# Mutating a nanobody against a ParB/Sulfiredoxin domain protein

An arginine stood out at the binding site, hydrogen-bonded to several residues of the starting nanobody's CDR3 loop. It lay in a helix of the target, a ParB/Sulfiredoxin domain-containing protein from Rhodospirillales. All structures and mutation effects here were inferred from computational predictions, not measured.

Target sequence: MGIRLEERDLLDVAVEHGLKDYPFWAGAERRITDADIDRALAEERLIAPDDNRDPNTPMSAEEHAARVAWLVRHGDFRRMNLVFRNGRLCDGNHRFAACLYAGIERIRCVFMETDTVQAAAAA

Starting nanobody: QVQLQESGGGLVQPGGSLRLSCAASGSTFNIVSMGWYRQVPGKERELVATINRLGRTTFADSARGRFTISRGNAKNTVYLQMNNLKPEDTAVYYCWSALIGTGNGNTWGQGTQVTVSS

The predicted pose of the binder on its target:
Amino acid sequence: MGIRLEERDLLDVAVEHGLKDYPFWAGAERRITDADIDRALAEERLIAPDDNRDPNTPMSAEEHAARVAWLVRHGDFRRMNLVFRNGRLCDGNHRFAACLYAGIERIRCVFMETDTVQAAAAA
Amino acid sequence: QVQLQESGGGLVQPGGSLRLSCAASGSTFNIVSMGWYRQVPGKERELVATINRLGRTTFADSARGRFTISRGNAKNTVYLQMNNLKPEDTAVYYCWSALIGTGNGNTWGQGTQVTVSS
């Protein structure tokens, strides 16, 4: 497993990895909007990342926006990571959305390559 | 700490226009979004319009097409232009701001009354 840690421009890393706007979460009825996040913040509807929830009930767009809003309110953007595995964002979709909403210009990124890539290079 | 000062409310006839202003002061560098909510007595506050740090705007369905929101050159003042006002727009209008990463979240203005009546 090859691992690189880099601080990157958010928009550059997004373009490089095909991230065009807010993520579309499976099970949500629609993509979240700025308005969803605005309402969640103003109305104090925040969902912490580690909230216990019924895992059999998918989060709605509004609930995803509430999690993004929690990160905007409470997140430490200097400590947040986006994690990419073999060129795909595999962890940090809500963090990415929070950065995009808040206009964060730079973000820490972890890039991970599988052992298959390392094994091929060694061969 | 951020403080918000509204102005521009008043009495207007149906079909008229008003322009609301909101000036933010204090530690404004953390403001990520500003805008307007309104409240009719006995009802919950509802979103009217917002503008974020990137200049992207949102509007409630009732406001879309009639209201516009803009930011002043210094970016610490937000304006709500309300056109074709209706009696249903009568409410107290509150300036709102959201702050990034502070845990304290929202700042609200004191409110300004908008009354639309003949």
């Amino acid at each position: 497993m090859g691992i690189r840690l880099e601080e990157r421009d958010l928009l550059d890393v997004a373009v490089e990895h095909g991230l065009k706007d807010y993520p579309f979460w499976a099970g949500a009825e629609r993509r979240i909007t700025d308005a969803d996040i605005d309402r969640a913040l103003a109305e104090e509807r925040l969902i912490a990342p580690d909230d216990n929830r019924d895992p059999n009930t998918p989060m709605s767009a509004e609930e995803h926006a509430a999690r993004v809003a929690w990160l905007v309110r409470h997140g430490d953007f200097r400590r947040m990571n986006l994690v990419f595995r073999n060129g795909r964002l595999c962890d940090g979709n809500h963090r990415f959305a929070a950065c995009l909403y808040a206009g964060i210009e730079r973000i820490r990124c972890v890039f991970m390559e599988t052992d298959t890539v390392q094994a091929a290079a060694a061969a | 700490q951020v403080q918000l000062q509204e102005s521009g409310g008043g009495l207007v006839q149906p079909g008229g226009s008003l322009r609301l202003s909101c000036a933010a002061s204090g530690s404004t560098f953390n403001i990520v979004s500003m805008g307007w909510y309104r409240q009719v007595p006995g009802k919950e506050r509802e979103l009217v319009a917002t503008i974020n740090r990137l200049g992207r705007t949102t509007f409630a369905d009732s406001a879309r097409g009639r209201f516009t929101i803009s930011r002043g050159n210094a970016k610490n003042t937000v304006y709500l232009q309300m056109n074709n006002l209706k009696p249903e727009d009568t409410a107290v209008y509150y300036c709102w701001s959201a702050l990034i990463g502070t845990g304290n979240g929202n700042t609200w203005g004191q409110g300004t009354q908008v009354t639309v009546s003949s």

Each trial mutated the incumbent, the best design up to that point.

## Trial 1: V32L

Binder V32, in CDR1, rested against target Y101 and A102. For binding, V32L was predicted to be very harmful. No reliable pose emerged, so a poor fit of leucine's longer, differently branched side chain was only a guess.

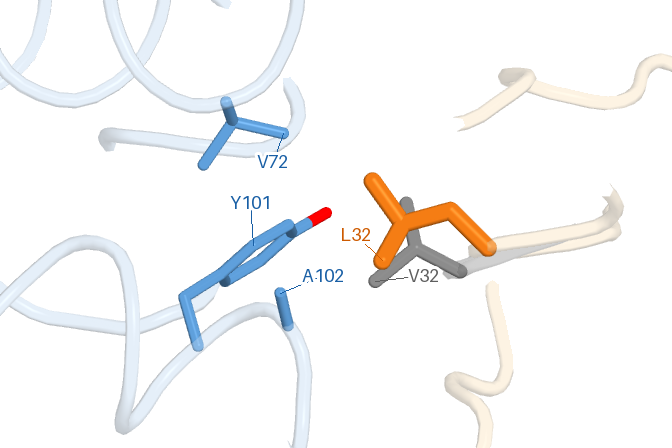
V32L with target V72, Y101 and A102, showing the old side chain in gray, the new in orange and target residues in blue. These views use one predicted model apiece and draw its polar contacts as dashes; the text counts only contacts that most of the models share.

## Trial 2: G101A/N106F

In CDR3, binder G101 made backbone hydrogen bonds with target V72 and R73. Binder N106 bonded to target E44, R73 and the backbone of L41 and A42. The double mutant was predicted to stick far worse than the incumbent. It could not be placed with confidence. Phenylalanine cannot make asparagine's side-chain hydrogen bonds, but either mutation could have been responsible.

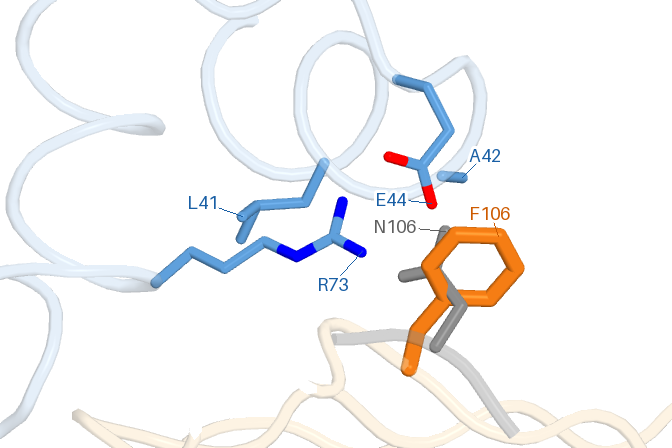
N106F with target L41, A42, E44 and R73.

## Trial 3: V32Y/G101Q

This pair replaced the valine against target Y101 and A102 and the glycine bonded to target V72 and R73. The modelled complex was likely far looser than the incumbent's. Its geometry was uncertain, and added bulk at either position may have interfered.

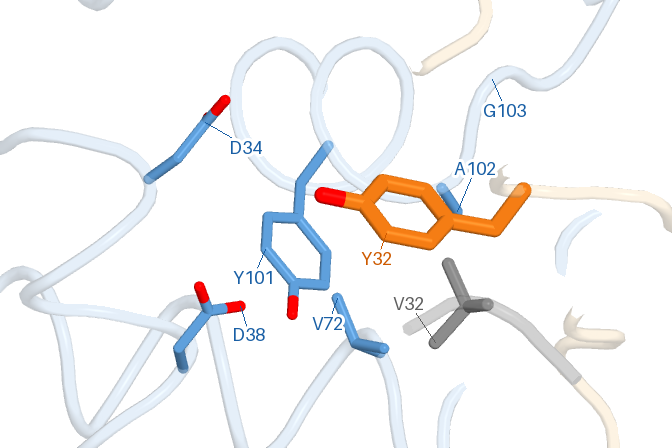
V32Y with nearby target residues, including D38, Y101 and A102.

## Trial 4: L54F

Binder L54, in CDR2, lay against target G103, a loop residue. L54F was computed to be severely detrimental to binding. Phenylalanine still touched that glycine, so the contacts did not explain the loss.

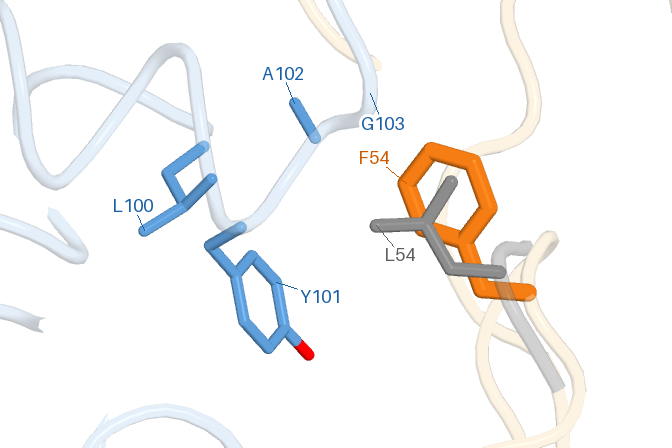
L54F with target L100, Y101, A102 and G103.

## Trial 5: G101V

Binder G101, the backbone partner of target V72 and R73, was now mutated alone. The binder bearing G101V was expected to hold less well than the incumbent. Valine lost both bonds and only grazed R73, while binder V32 lost contact with target Y101. A branched residue probably disfavored the loop shape that glycine allowed.

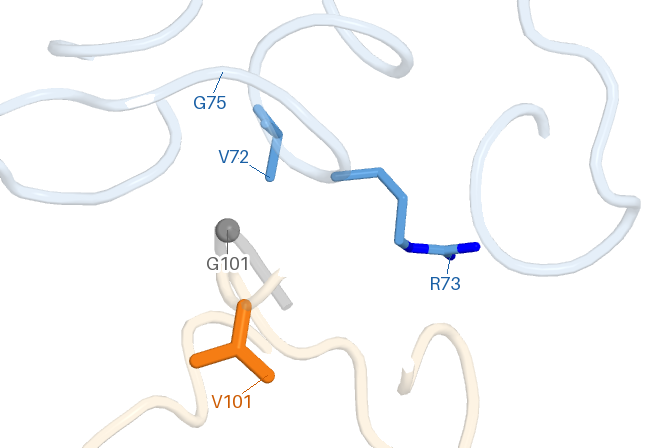
G101V with target V72, R73 and G75.

## Trial 6: I100L

Binder I100, in CDR3, only brushed a hydrophobic patch of target V72, F77, A102 and I104. With I100L, the complex was predicted to be tighter, and this design became the incumbent. Leucine settled against V72, F77 and A102. Moving the branch one carbon outward apparently improved the fit without adding size.

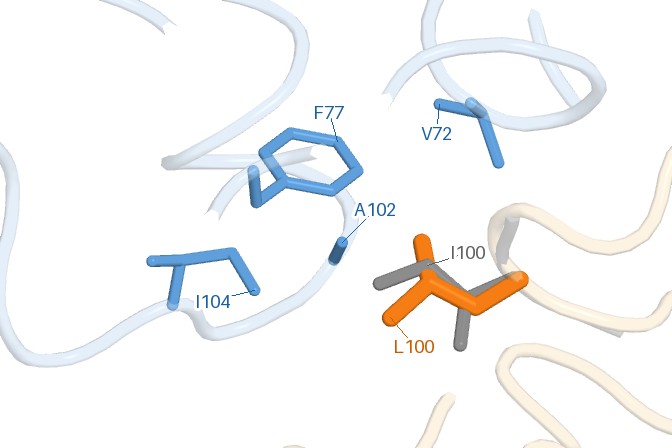
I100L with target V72, F77, A102 and I104.

## Trial 7: V32Q/N104L

Binder V32 touched target Y101 and A102, while binder N104, in CDR3, scarcely reached target R73. For predicted binding, the pair was inconsequential, and the incumbent stayed. Q32 kept the packing and bonded to the Y101 backbone, and the L104 backbone bonded to R73. Binder S33 switched its hydrogen bond from target D38 to Y101. A longer side chain could thus fit at position 32 in this pairing, perhaps because new bonds offset its cost.

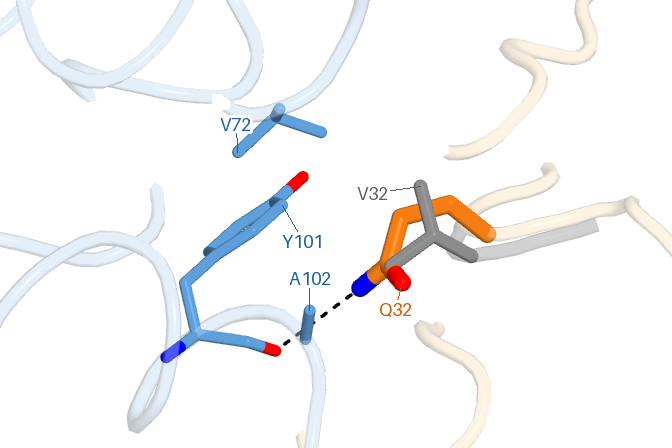
V32Q with target V72, Y101 and A102.

## Trial 8: N106M

Binder N106 linked target E44, R73 and the L41 and A42 backbone through hydrogen bonds. The N106M binder was predicted to stick much more weakly than the incumbent. Methionine lay against L41 and A42 without those bonds, and binder V32 lost contact with target Y101. Nonpolar packing seemed a poor substitute for an amide that both donates and accepts hydrogen bonds.

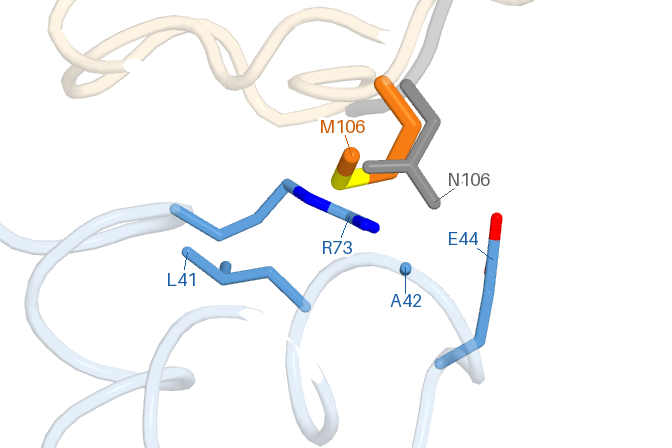
N106M with target L41, A42, E44 and R73.

## Trial 9: R53H/L100Q

Binder R53, in CDR2, touched target A102 and G103 and bonded to the A102 backbone. Binder L100 covered target V72, F77 and A102. The mutant complex was modelled as far looser than the incumbent's. H53 kept the packing without the bond, Q100 retained only F77, and binder G103 lost its backbone bond to target R73. Both the shorter histidine and a polar glutamine on a hydrophobic patch could have contributed.

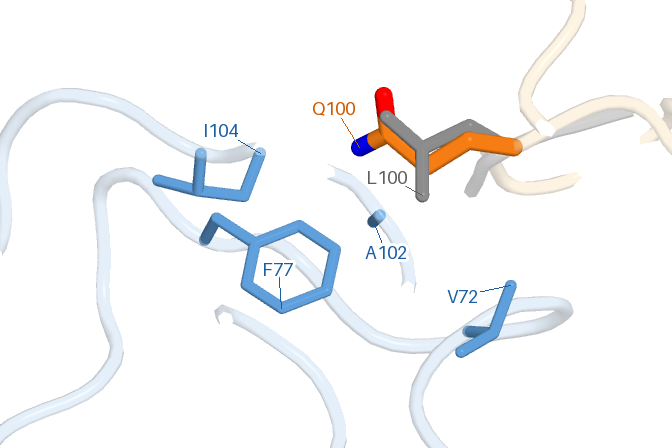
L100Q with target V72, F77, A102 and I104.

## Trial 10: V32I/T58N

Binder V32 sat against target Y101 and A102. Binder T58, in CDR2, touched target D34 and A35 and hydrogen-bonded to D38. Together the mutations were predicted to harm binding greatly. I32 kept valine's contacts, but N58 retained only A35. Although binder N52 gained a bond to D34, binder L54 left target G103, and binder L100 and G101 lost their hold on target V72. These scattered changes suggested a shifted interface, attributable to neither mutation alone.

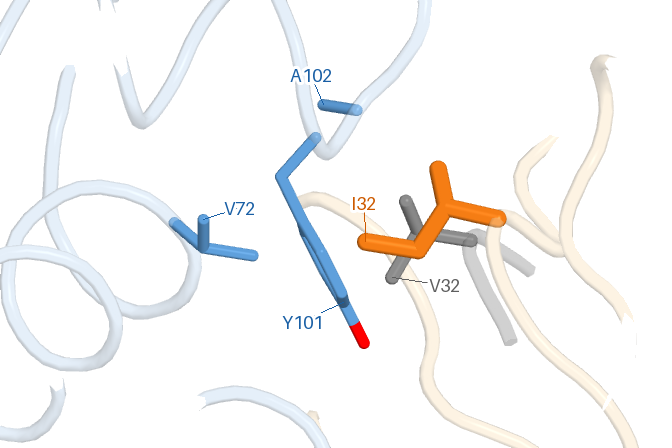
V32I with target V72, Y101 and A102.

## Trial 11: S33T/G105S

Binder S33, in CDR1, hydrogen-bonded to target D38, and binder G105, in CDR3, skimmed target R73. The double mutant was expected to stick better than the incumbent and replaced it. T33 bonded to target Y101 instead, S105 lightly touched target E44 and R73, and the backbone of binder N104 gained a bond to R73. Either substitution may have steadied its loop.

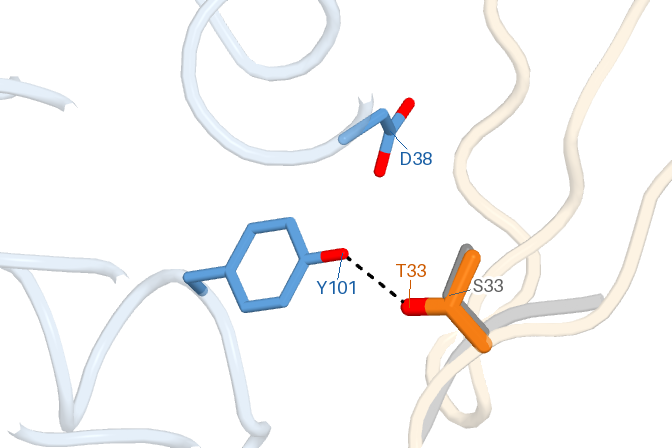
S33T with target D38 and Y101.

## Trial 12: L100I

This reversion removed the binder leucine lying on target V72, F77 and A102. The computed complex was likely looser, so leucine stayed. Isoleucine met target F77, A102 and I104 but not V72, and binder R56 lost a bond to the backbone of target L100. Leucine's shape again seemed the better match.

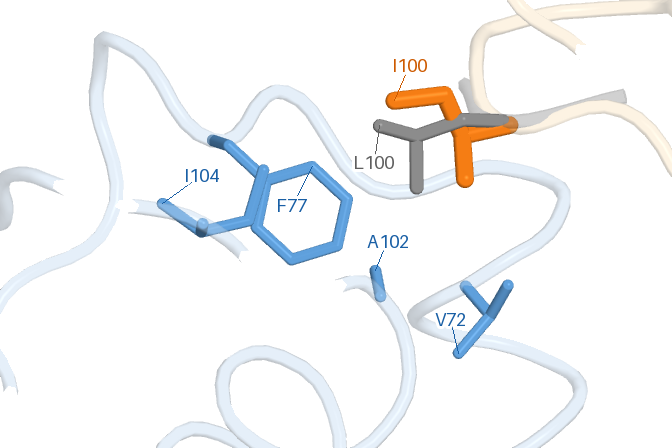
L100I with target V72, F77, A102 and I104.

## Trial 13: L99E

Binder L99, in CDR3, made only glancing contact with target V72 and R73. L99E was predicted to benefit binding and was carried forward. Glutamate's contacts were equally faint and did not explain the gain. Longer-range attraction to the positive R73 was one possibility.

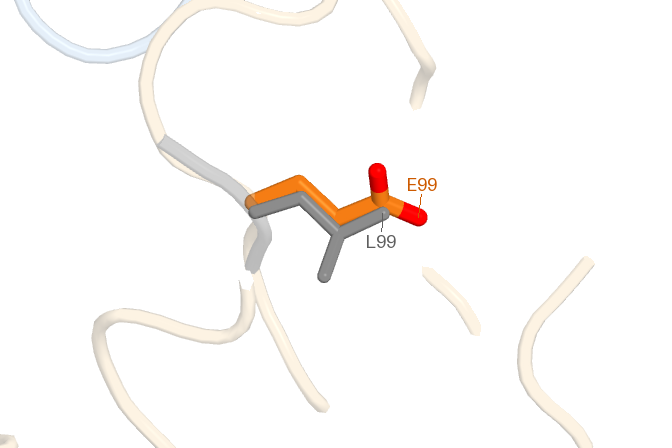
L99E, with no target residue close enough to be drawn.

## Trial 14: G101T

Binder G101 still paired with the backbone of target V72 and R73. The G101T binder was predicted to hold far less well than the incumbent. Threonine kept the V72 bond and touched target F77, but lost the R73 bond. Bonds from binder Y37 to target E43 and binder N52 to target Y101 also disappeared. As with valine, branching near the backbone probably distorted the loop.

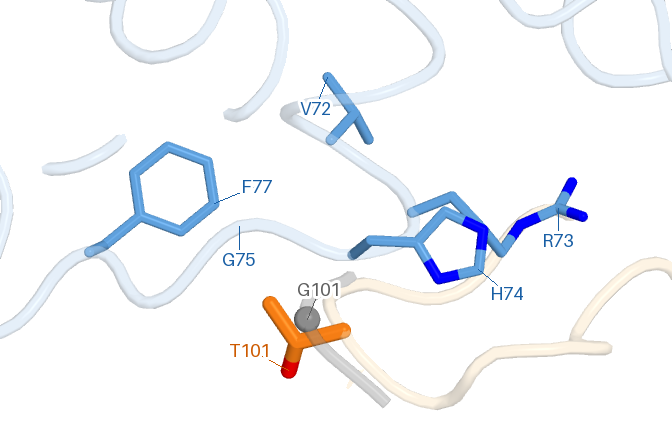
G101T with target V72, R73, H74, G75 and F77.

## Trial 15: S105A

Binder S105 lay at the fringe of target E44 and R73. With S105A, the modelled complex was about as tight as before, and serine was retained. Alanine made the same marginal contacts, suggesting that the hydroxyl mattered little.

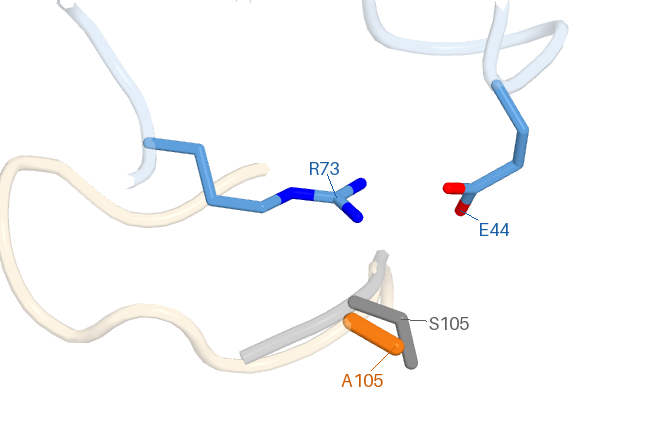
S105A with target E44 and R73.

## Final design: S33T/L99E/I100L/G105S

The best design came from trial 13. It had a confidently modelled interface and was predicted to bind far better than the start.

Final nanobody: QVQLQESGGGLVQPGGSLRLSCAASGSTFNIVTMGWYRQVPGKERELVATINRLGRTTFADSARGRFTISRGNAKNTVYLQMNNLKPEDTAVYYCWSAELGTGNSNTWGQGTQVTVSS

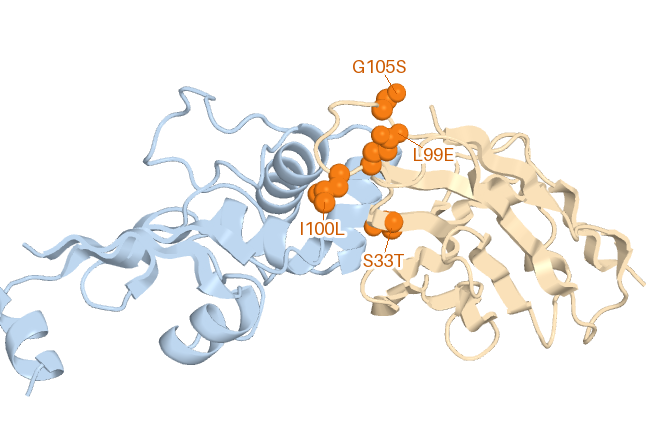
The final complex, with the target in pale blue, the binder in pale orange and side chains that differ from the start as orange spheres.

The predictions favored a CDR3 combining hydrophobic fit with hydrogen bonding: leucine at binder position 100 against target V72, F77 and A102, glycine at 101 along the backbone of target V72 and R73, and asparagine at 106 among target L41, A42, E44 and R73. They also preferred glutamate to leucine at binder position 99, and threonine at 33 together with serine or alanine at 105.

Elsewhere, the favored binder kept V32, R53 and L54 against target residues 101 to 103, and T50, R56 and T58 along the helix carrying target D34 and D38. Binder Y37, L47, W96 and W108 lay around target R39 and A42 but, like T50 and R56, were never varied.

The predictions argued against branched residues at binder position 101, methionine at 106, leucine at 32 and phenylalanine at 54, while R53H and T58N were disfavored only within pairs. Overall, they favored a closer fit on the target's hydrophobic patch, with the neighboring backbone hydrogen bonds left intact.